# Designing a minibinder for CtsR

A methionine lies among the helices of our binding site, a flexible, greasy side chain in the company of small alanines and positively charged lysine and arginines. The site belongs to CtsR, a bacterial transcriptional regulator, and we approach it with a helical minibinder of 70 residues. Every structure and binding change here is computed, and none has been measured.

Target sequence: MARLVDVIEMMIKEMLDENDGSATISRSSLAERANCVPSQITYVLSTRFSPGNGYIVESRRGGGGQITITRVQHLSKRDYIRSVLDSVGDDLTQQQAKTLLQNTVACGAISAREGTAVMAAVSDRALAKVDTDIRSVVRADVFKNAMLGLMLD

Starting binder: SVFGSLSKVFEELFEKNPEVIQYMIKLVNNPDLSPEETKKELEKEAKKYGVEMTEEEAYAFLLFLWGDDQ

Structure prediction before any mutation:
């Protein structure tokens, strides 16, 4: 099911790109297009398209179940990275890091190569030798320092 | 954006062979491959279906699919 979630996320990001960062569609239409059930759309929206990840999702009740997803952009690439740093607390999961990096690449603040390099460095694969009880704390520190380095460009 | 370009690559590959996307997800999440090796394998696999991936698209594919093997 994690793979289907990624496909749905990609479809939504495509729609945003095609519509200048904002798209309006019903959950049922999106589920039909993705060949999935509406509850899977709701799951993706709540986990991947949250305000903390740089998105605003608005629902209109009555008549259609329409949603509007808007990508929020900061005024500058440097300010965007600073905002990302401020959003990272004392710990960070691999999924949280992945989502933050994907959004940072999508807004153009860093390149896909840069984002993938950071993703690899903070991944569970890279941190496999770190005890699981402190891994998320270590990930947060590594992530923040990597992003600080990228912010100076 | 690279994600808009990536979506078109993904859709074209899915139309050619839906099973290739599953294979590519396995490649991205293979712990024995470096990101550079994985990038090269993704480019090679897409080319088998007549789909040309740019270097940026291959890196975006890696970032998008990282850690989603389960």
């Amino acid at each position: 099911m994690a793979r289907l979630v990624d496909v749905i996320e990609m479809m939504i990001k495509e729609m945003l790109d095609e519509n200048d960062g904002s798209a309006t569609i019903s959950r049922s239409s999106l589920a039909e297009r993705a060949n999935c059930v509406p509850s899977q759309i709701t799951y993706v929206l709540s986990t991947r398209f949250s305000p903390g990840n740089g998105y605003i999702v608005e629902s209109r009740r009555g008549g259609g179940g329409q949603i509007t997803i808007t990508r929020v952009q900061h005024l500058s690439k440097r300010d965007y990275i600073r905002s990302v740093l401020d959003s990272v607390g004392d710990d960070l999961t691999q999924q949280q890091a992945k989502t933050l990096l994907q959004n940072t690449v999508a807004c153009g603040a860093i390149s896909a190569r840069e984002g993938t390099a950071v993703m690899a460095a903070v991944s569970d694969r890279a941190l496999a030798k770190v005890d699981t009880d402190i891994r998320s704390v270590v990930r947060a520190d590594v992530f923040k320092n990597a992003m600080l380095g990228l912010m100076l460009d | 954006s690279v994600f808009g370009s990536l979506s078109k690559v993904f859709e074209e590959l899915f139309e050619k062979n839906p099973e290739v996307i599953q294979y590519m997800i396995k490649l991205v999440n293979n712990p024995d491959l470096s990101p550079e090796e994985t990038k090269k394998e993704l480019e090679k696999e897409a080319k088998k279906y007549g789909v040309e991936m740019t270097e940026e698209e291959a890196y975006a594919f890696l970032l998008f699919l990282w850690g989603d093997d389960q």

Each step makes one mutation in the best binder so far, which we call the template.

1. Following Glu56Gln, how does the binder compare with the starting template? It is predicted to bind worse. Glu56, in the binder's fourth helix, rests against the target's Ala112 and hydrogen-bonds to its backbone, whereas the glutamine variant cannot be placed reliably on the target. The two side chains are similar in size, so the charge probably matters, a carboxylate being the stronger hydrogen-bond acceptor. We keep Glu56.

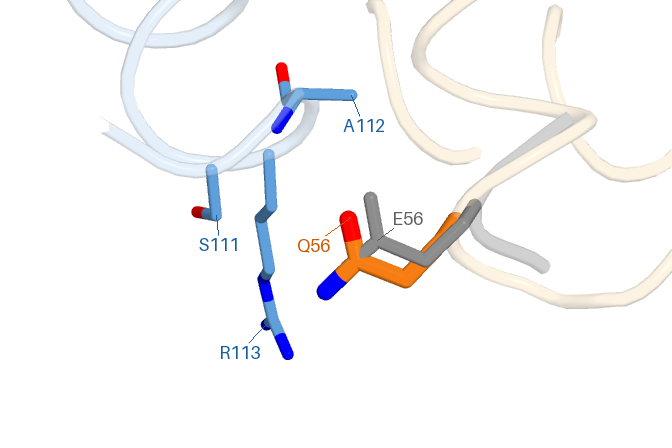
Glu56Gln laid onto the template's pose, with the old side chain in gray, the new one in orange and the target's Ser111, Ala112 and Arg113 in blue. In every panel, a dashed line is a polar contact in that particular model; only those that persist from model to model count as bonds in the text.

2. Does Ser7Glu affect how the binder binds? It doesn't appear to, as the prediction is about the same. Ser7, in the binder's first helix, lies against the target's Glu14, while the new glutamate finds no lasting partner. Like charges may hold the two apart, and the lost contact seems to be worth little. The template is unchanged.

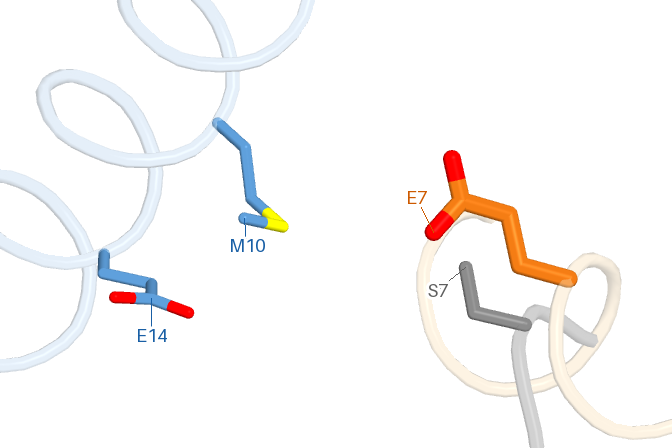
Ser7Glu, with the target's Met10 and Glu14.

3. Is it true that Phe64Met makes a weaker binder? No, it is predicted to make a stronger one. In the binder's fourth helix, Phe64 leans on the target's Asp6, Glu9 and Met10 and makes backbone hydrogen bonds to Lys98 and Gln102. With methionine the binder shifts, and of these contacts only the Lys98 bond remains. That loss does not explain a gain, though a flexible chain may let the helix settle better than a rigid ring does. Met64 enters the template.

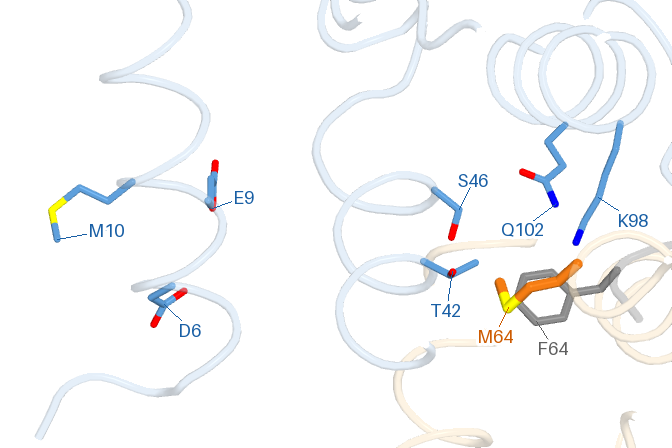
Phe64Met among target residues including Asp6, Glu9, Met10, Lys98 and Gln102.

4. How does Met64Gln affect the favorability of binding? In the prediction it falls steeply. The binder's Met64 has a backbone hydrogen bond to the target's Lys98, but with glutamine no dependable arrangement of the complex emerges. Glutamine has the same backbone, so that bond cannot account for the difference. Perhaps its amide is costly to take out of water here. Met64 stays.

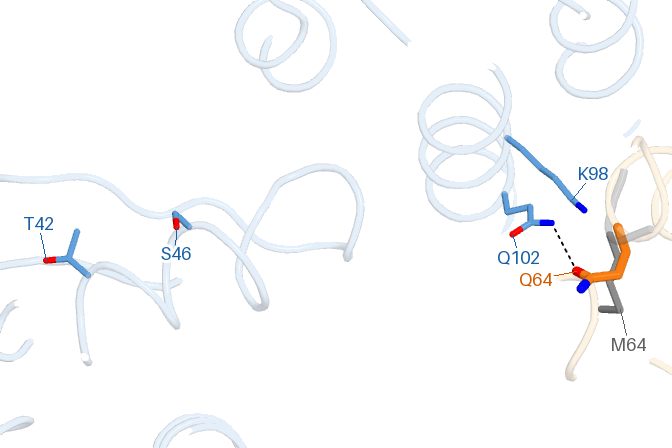
Met64Gln, with the target's Thr42, Ser46, Lys98 and Gln102.

5. Is the binder improved by Leu63Thr? It appears not; modelled binding is far worse. From the binder's fourth helix, Leu63 nestles among the target's Leu101, Gln102 and Met119, the methionine we began with. The threonine variant has no convincing bound position. Shorter, more polar and less comfortable in a helix, threonine probably cannot cover this largely hydrophobic patch. We retain Leu63.

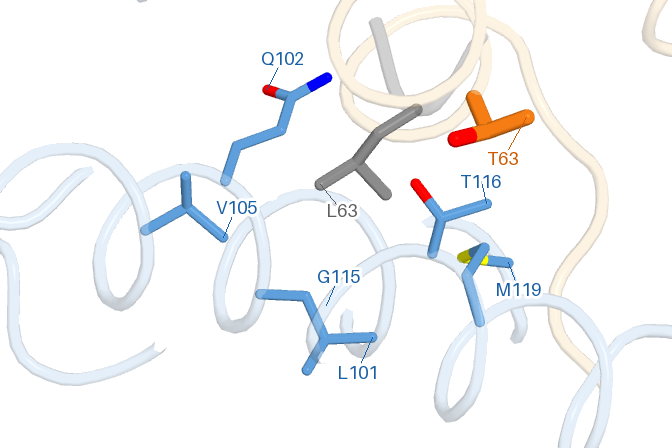
Leu63Thr laid onto the template's pose, near target residues including Leu101, Gln102, Val105 and Met119.

6. Which binds more strongly, the Leu62Ile variant or the template? The variant is predicted to be far stronger. Either side chain at this fourth-helix position touches the target's Thr116, but after the mutation the binder's neighboring Leu63 also reaches the target's Val105. Moving the branch closer to the backbone may adjust how the helix sits, letting its neighbor bury more hydrophobic surface. Ile62 joins Met64 in the template.

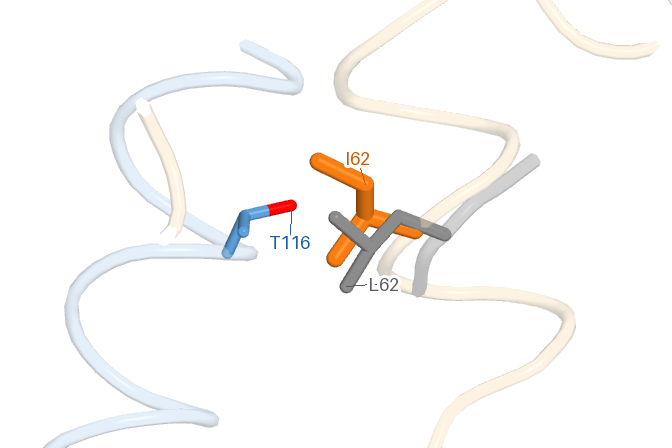
Leu62Ile beside the target's Thr116.

7. After Met64His, how does the binder compare with the template? It is expected to bind comparably. Histidine keeps the backbone hydrogen bond to the target's Lys98 and adds contact with its Met10, while the binder's Asn30 gains a backbone hydrogen bond to the target's Arg125. Notice that added contacts need not mean a better design. Notice too that histidine is polar, so polarity alone cannot explain the glutamine result. We continue with Met64.

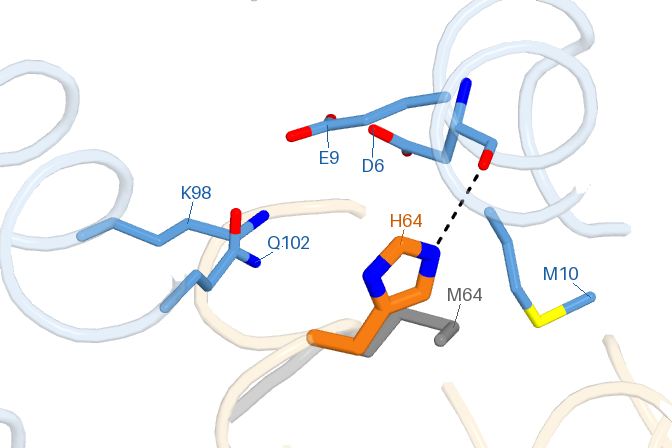
Met64His, with the template laid onto the new pose, near the target's Asp6, Glu9, Met10, Lys98 and Gln102.

8. Does Glu57Gln make a difference to binding? By the prediction, it doesn't seem to. Neither residue holds a lasting contact with the target from this spot in the binder's fourth helix. This is the same chemical change as in step 1, just one position along, which suggests that where a charge sits matters more than the binder's total charge. The template keeps Glu57.

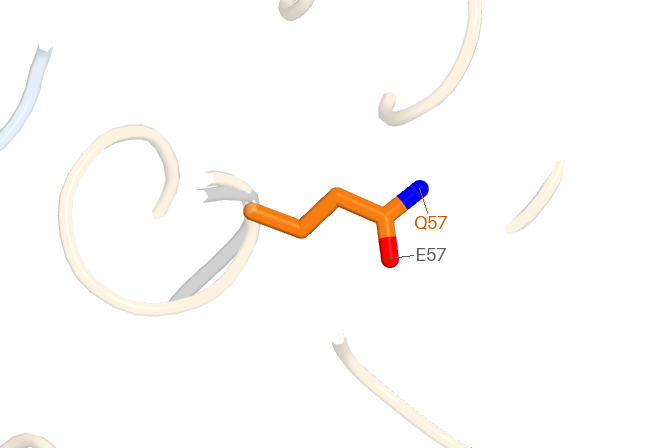
Glu57Gln, with the template laid onto the new pose and no target residue near enough to draw.

9. True or false: does Tyr59Gly weaken the binder? True, it is computed to be much weaker. Tyr59, in the binder's fourth helix, spreads over the target's Ala112, Arg113 and Thr116 and makes a backbone hydrogen bond to Thr116. With glycine, the binder's placement becomes uncertain. Removing the ring takes away a broad packing surface, and glycine may loosen the helix as well. Tyr59 stays.

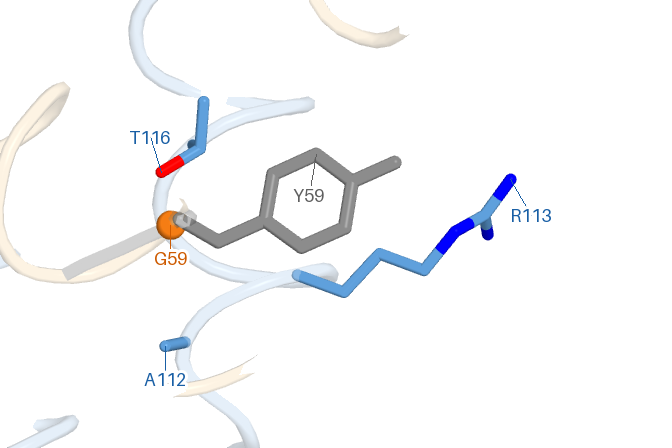
Tyr59Gly laid onto the template's pose, with the target's Ala112, Arg113 and Thr116.

10. What does Leu65Phe do to the favorability of binding? It goes up in the prediction. At the end of the binder's fourth helix, leucine and phenylalanine both merely graze the target's Lys98. The new contact is some way off, a salt bridge between the binder's Glu55 and the target's Arg113. The larger ring may nudge the helix into a position that allows this pairing, though the local contacts do not show how. Phe65 joins Ile62 and Met64 in the template.

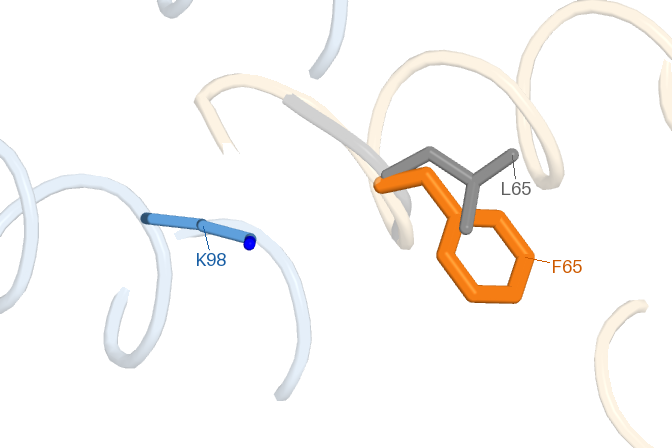
Leu65Phe beside the target's Lys98.

11. Does Tyr59Met improve the binder? Apparently not; predicted binding worsens. Methionine meets the same target residues as tyrosine, Ala112, Arg113 and Thr116, and preserves the backbone hydrogen bond, so the partners alone give no explanation. A flat, rigid ring probably covers them more fully than a thin chain, and gives up less freedom in doing so. We keep Tyr59.

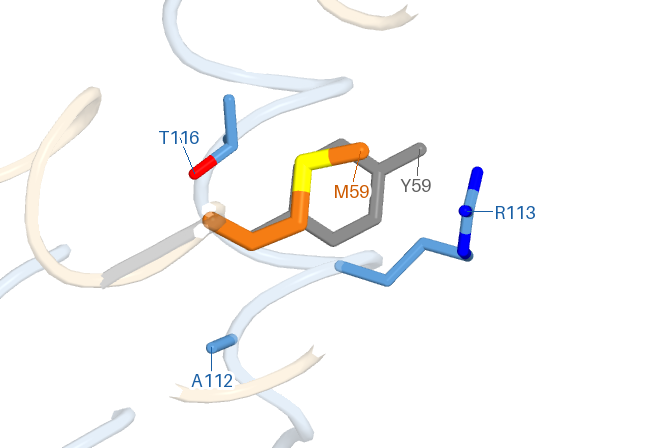
Tyr59Met, with the target's Ala112, Arg113 and Thr116.

12. Set Val2Met against the template: which binds more strongly? The template does, according to the prediction. Val2, at the start of the binder's first helix, only brushes the target's Val105 and Ala112. Methionine makes fuller contact with Val105, but the binder moves and its Ser1 leaves the target's Ala106. The longer chain seems to win its contact at the expense of the overall fit. Val2 remains.

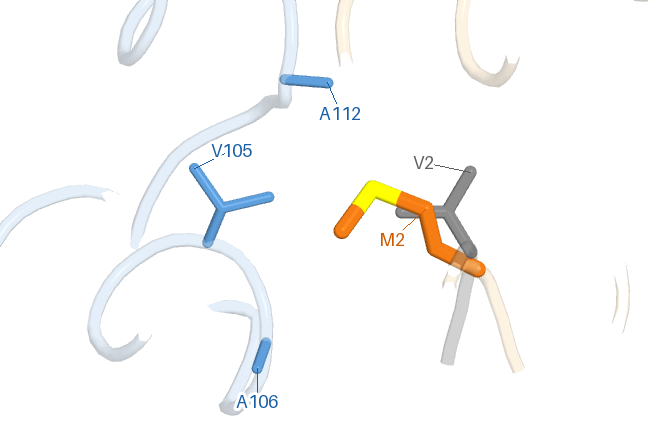
Val2Met, with the template laid onto the new pose, near the target's Val105, Ala106 and Ala112.

13. With Tyr59Leu, how does the binder fare against the template? Its modelled binding is worse. Leucine retains tyrosine's contacts with the target's Ala112, Arg113 and Thr116, yet the binder sits differently. Its Glu56 loses both the hydrogen bond and the packing with the target's Ala112, and its Lys39 comes near the target's Arg113, positive against positive. The ring may therefore help to keep the surrounding contacts aligned. Again Tyr59 stays.

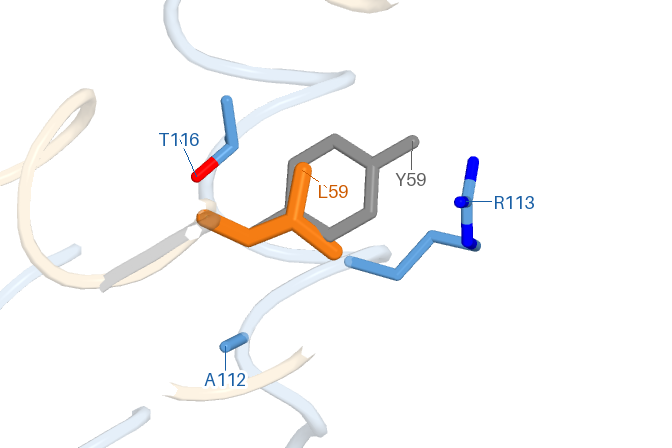
Tyr59Leu, with the target's Ala112, Arg113 and Thr116.

14. Does Ala60Met affect binding? It seems to: predicted binding weakens. Ala60, in the binder's fourth helix, scarcely reaches the target's Ala112, whereas methionine presses on Gln102, Val105 and Ala112. Meanwhile the binder's Phe3 trades the target's Gln102 and Val105 for Lys13, and the binder's Ser1 trades the target's Ala106 for packing and a hydrogen bond with Asp17. Methionine apparently crowds Phe3 out of a place that the ring fills better. We retain Ala60.

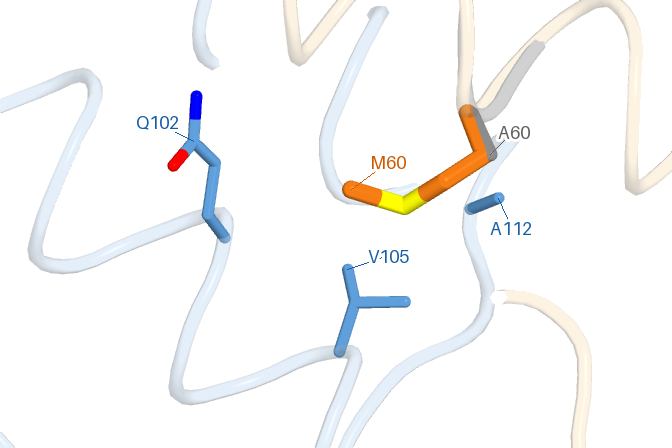
Ala60Met, with the template laid onto the new pose, near the target's Gln102, Val105 and Ala112.

15. Is it true that Trp66Gly makes a weaker binder? Yes, it is predicted to be far weaker. From the loop after the binder's fourth helix, Trp66 lies across the target's Met119, Ala120, Ser123 and Arg125 and makes a backbone hydrogen bond to Lys98. The glycine variant yields no trustworthy complex. The large indole ring probably anchors this end of the binder, and glycine offers nothing in its place. Trp66 stays.

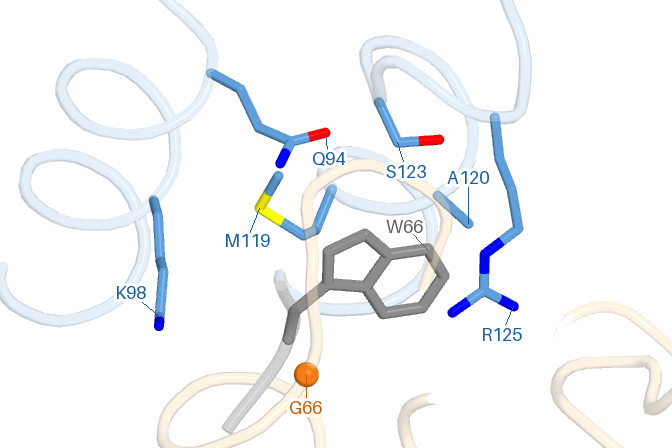
Trp66Gly laid onto the template's pose, near target residues including Lys98, Met119, Ala120, Ser123 and Arg125.

16. How does the favorability of binding respond to Trp66Leu? It is computed to drop sharply. Leucine keeps the backbone bond to the target's Lys98 and still meets Met119 and Ala120, but falls short of Ser123 and Arg125. The binder's Val28 also loses its backbone hydrogen bond to the target's Arg125, and the binder's Glu56 no longer rests against the target's Ala112. Hydrophobicity alone seems insufficient without the indole's breadth. The template keeps Trp66.

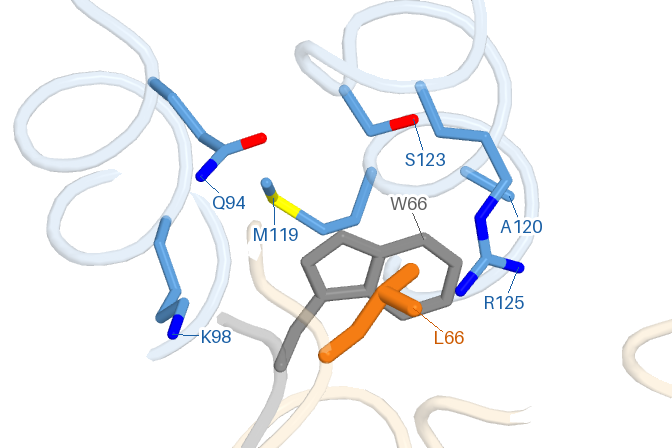
Trp66Leu, with the target's Gln94, Lys98, Met119, Ala120, Ser123 and Arg125.

The best design of the series carries Leu62Ile/Phe64Met/Leu65Phe and is predicted to bind far better than the start, with a confidently modelled interface.

Final sequence: SVFGSLSKVFEELFEKNPEVIQYMIKLVNNPDLSPEETKKELEKEAKKYGVEMTEEEAYAFILMFWGDDQ

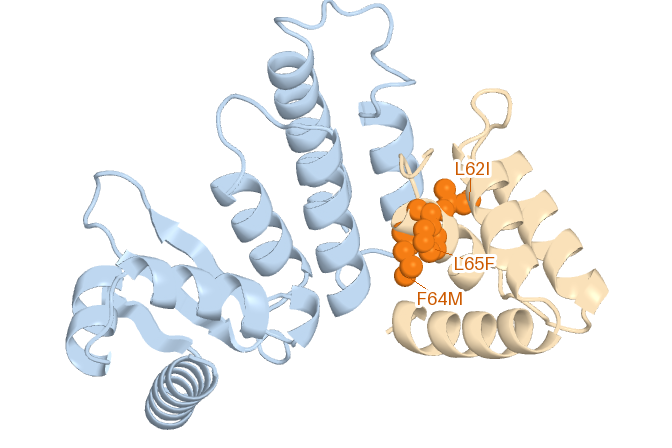
The whole final complex, with the target in pale blue, the binder in pale orange and the side chains that differ from the start as orange spheres.

So what does CtsR want from a binder? The predictions favor an interface carried by the binder's fourth helix and the loop after it. They favor an aromatic tyrosine at binder position 59, over the target's Ala112, Arg113 and Thr116; a hydrophobic leucine at 63, against the target's Leu101, Val105 and Met119; and a broad tryptophan at 66, reaching from the target's Met119 to Arg125.

Around these, the preferred binder residues are a branched isoleucine at 62, methionine or histidine at 64, and phenylalanine at 65, all of which may act through the seating of the helix. Negative charge suits binder position 56, which hydrogen-bonds to the target's backbone at Ala112 and Arg113. The final model also pairs the binder's Glu55 with the target's Arg113 and the binder's Asp68 with the target's Lys98, though no step tests these salt bridges directly.

The predictions argue against giving up the binder's rings at 59 and 66, even for other hydrophobic side chains, and against threonine at 63 or glutamine at 56 or 64. They also favor leaving binder positions 2 and 60 small, since methionine at either gains contact for itself while other contacts are lost.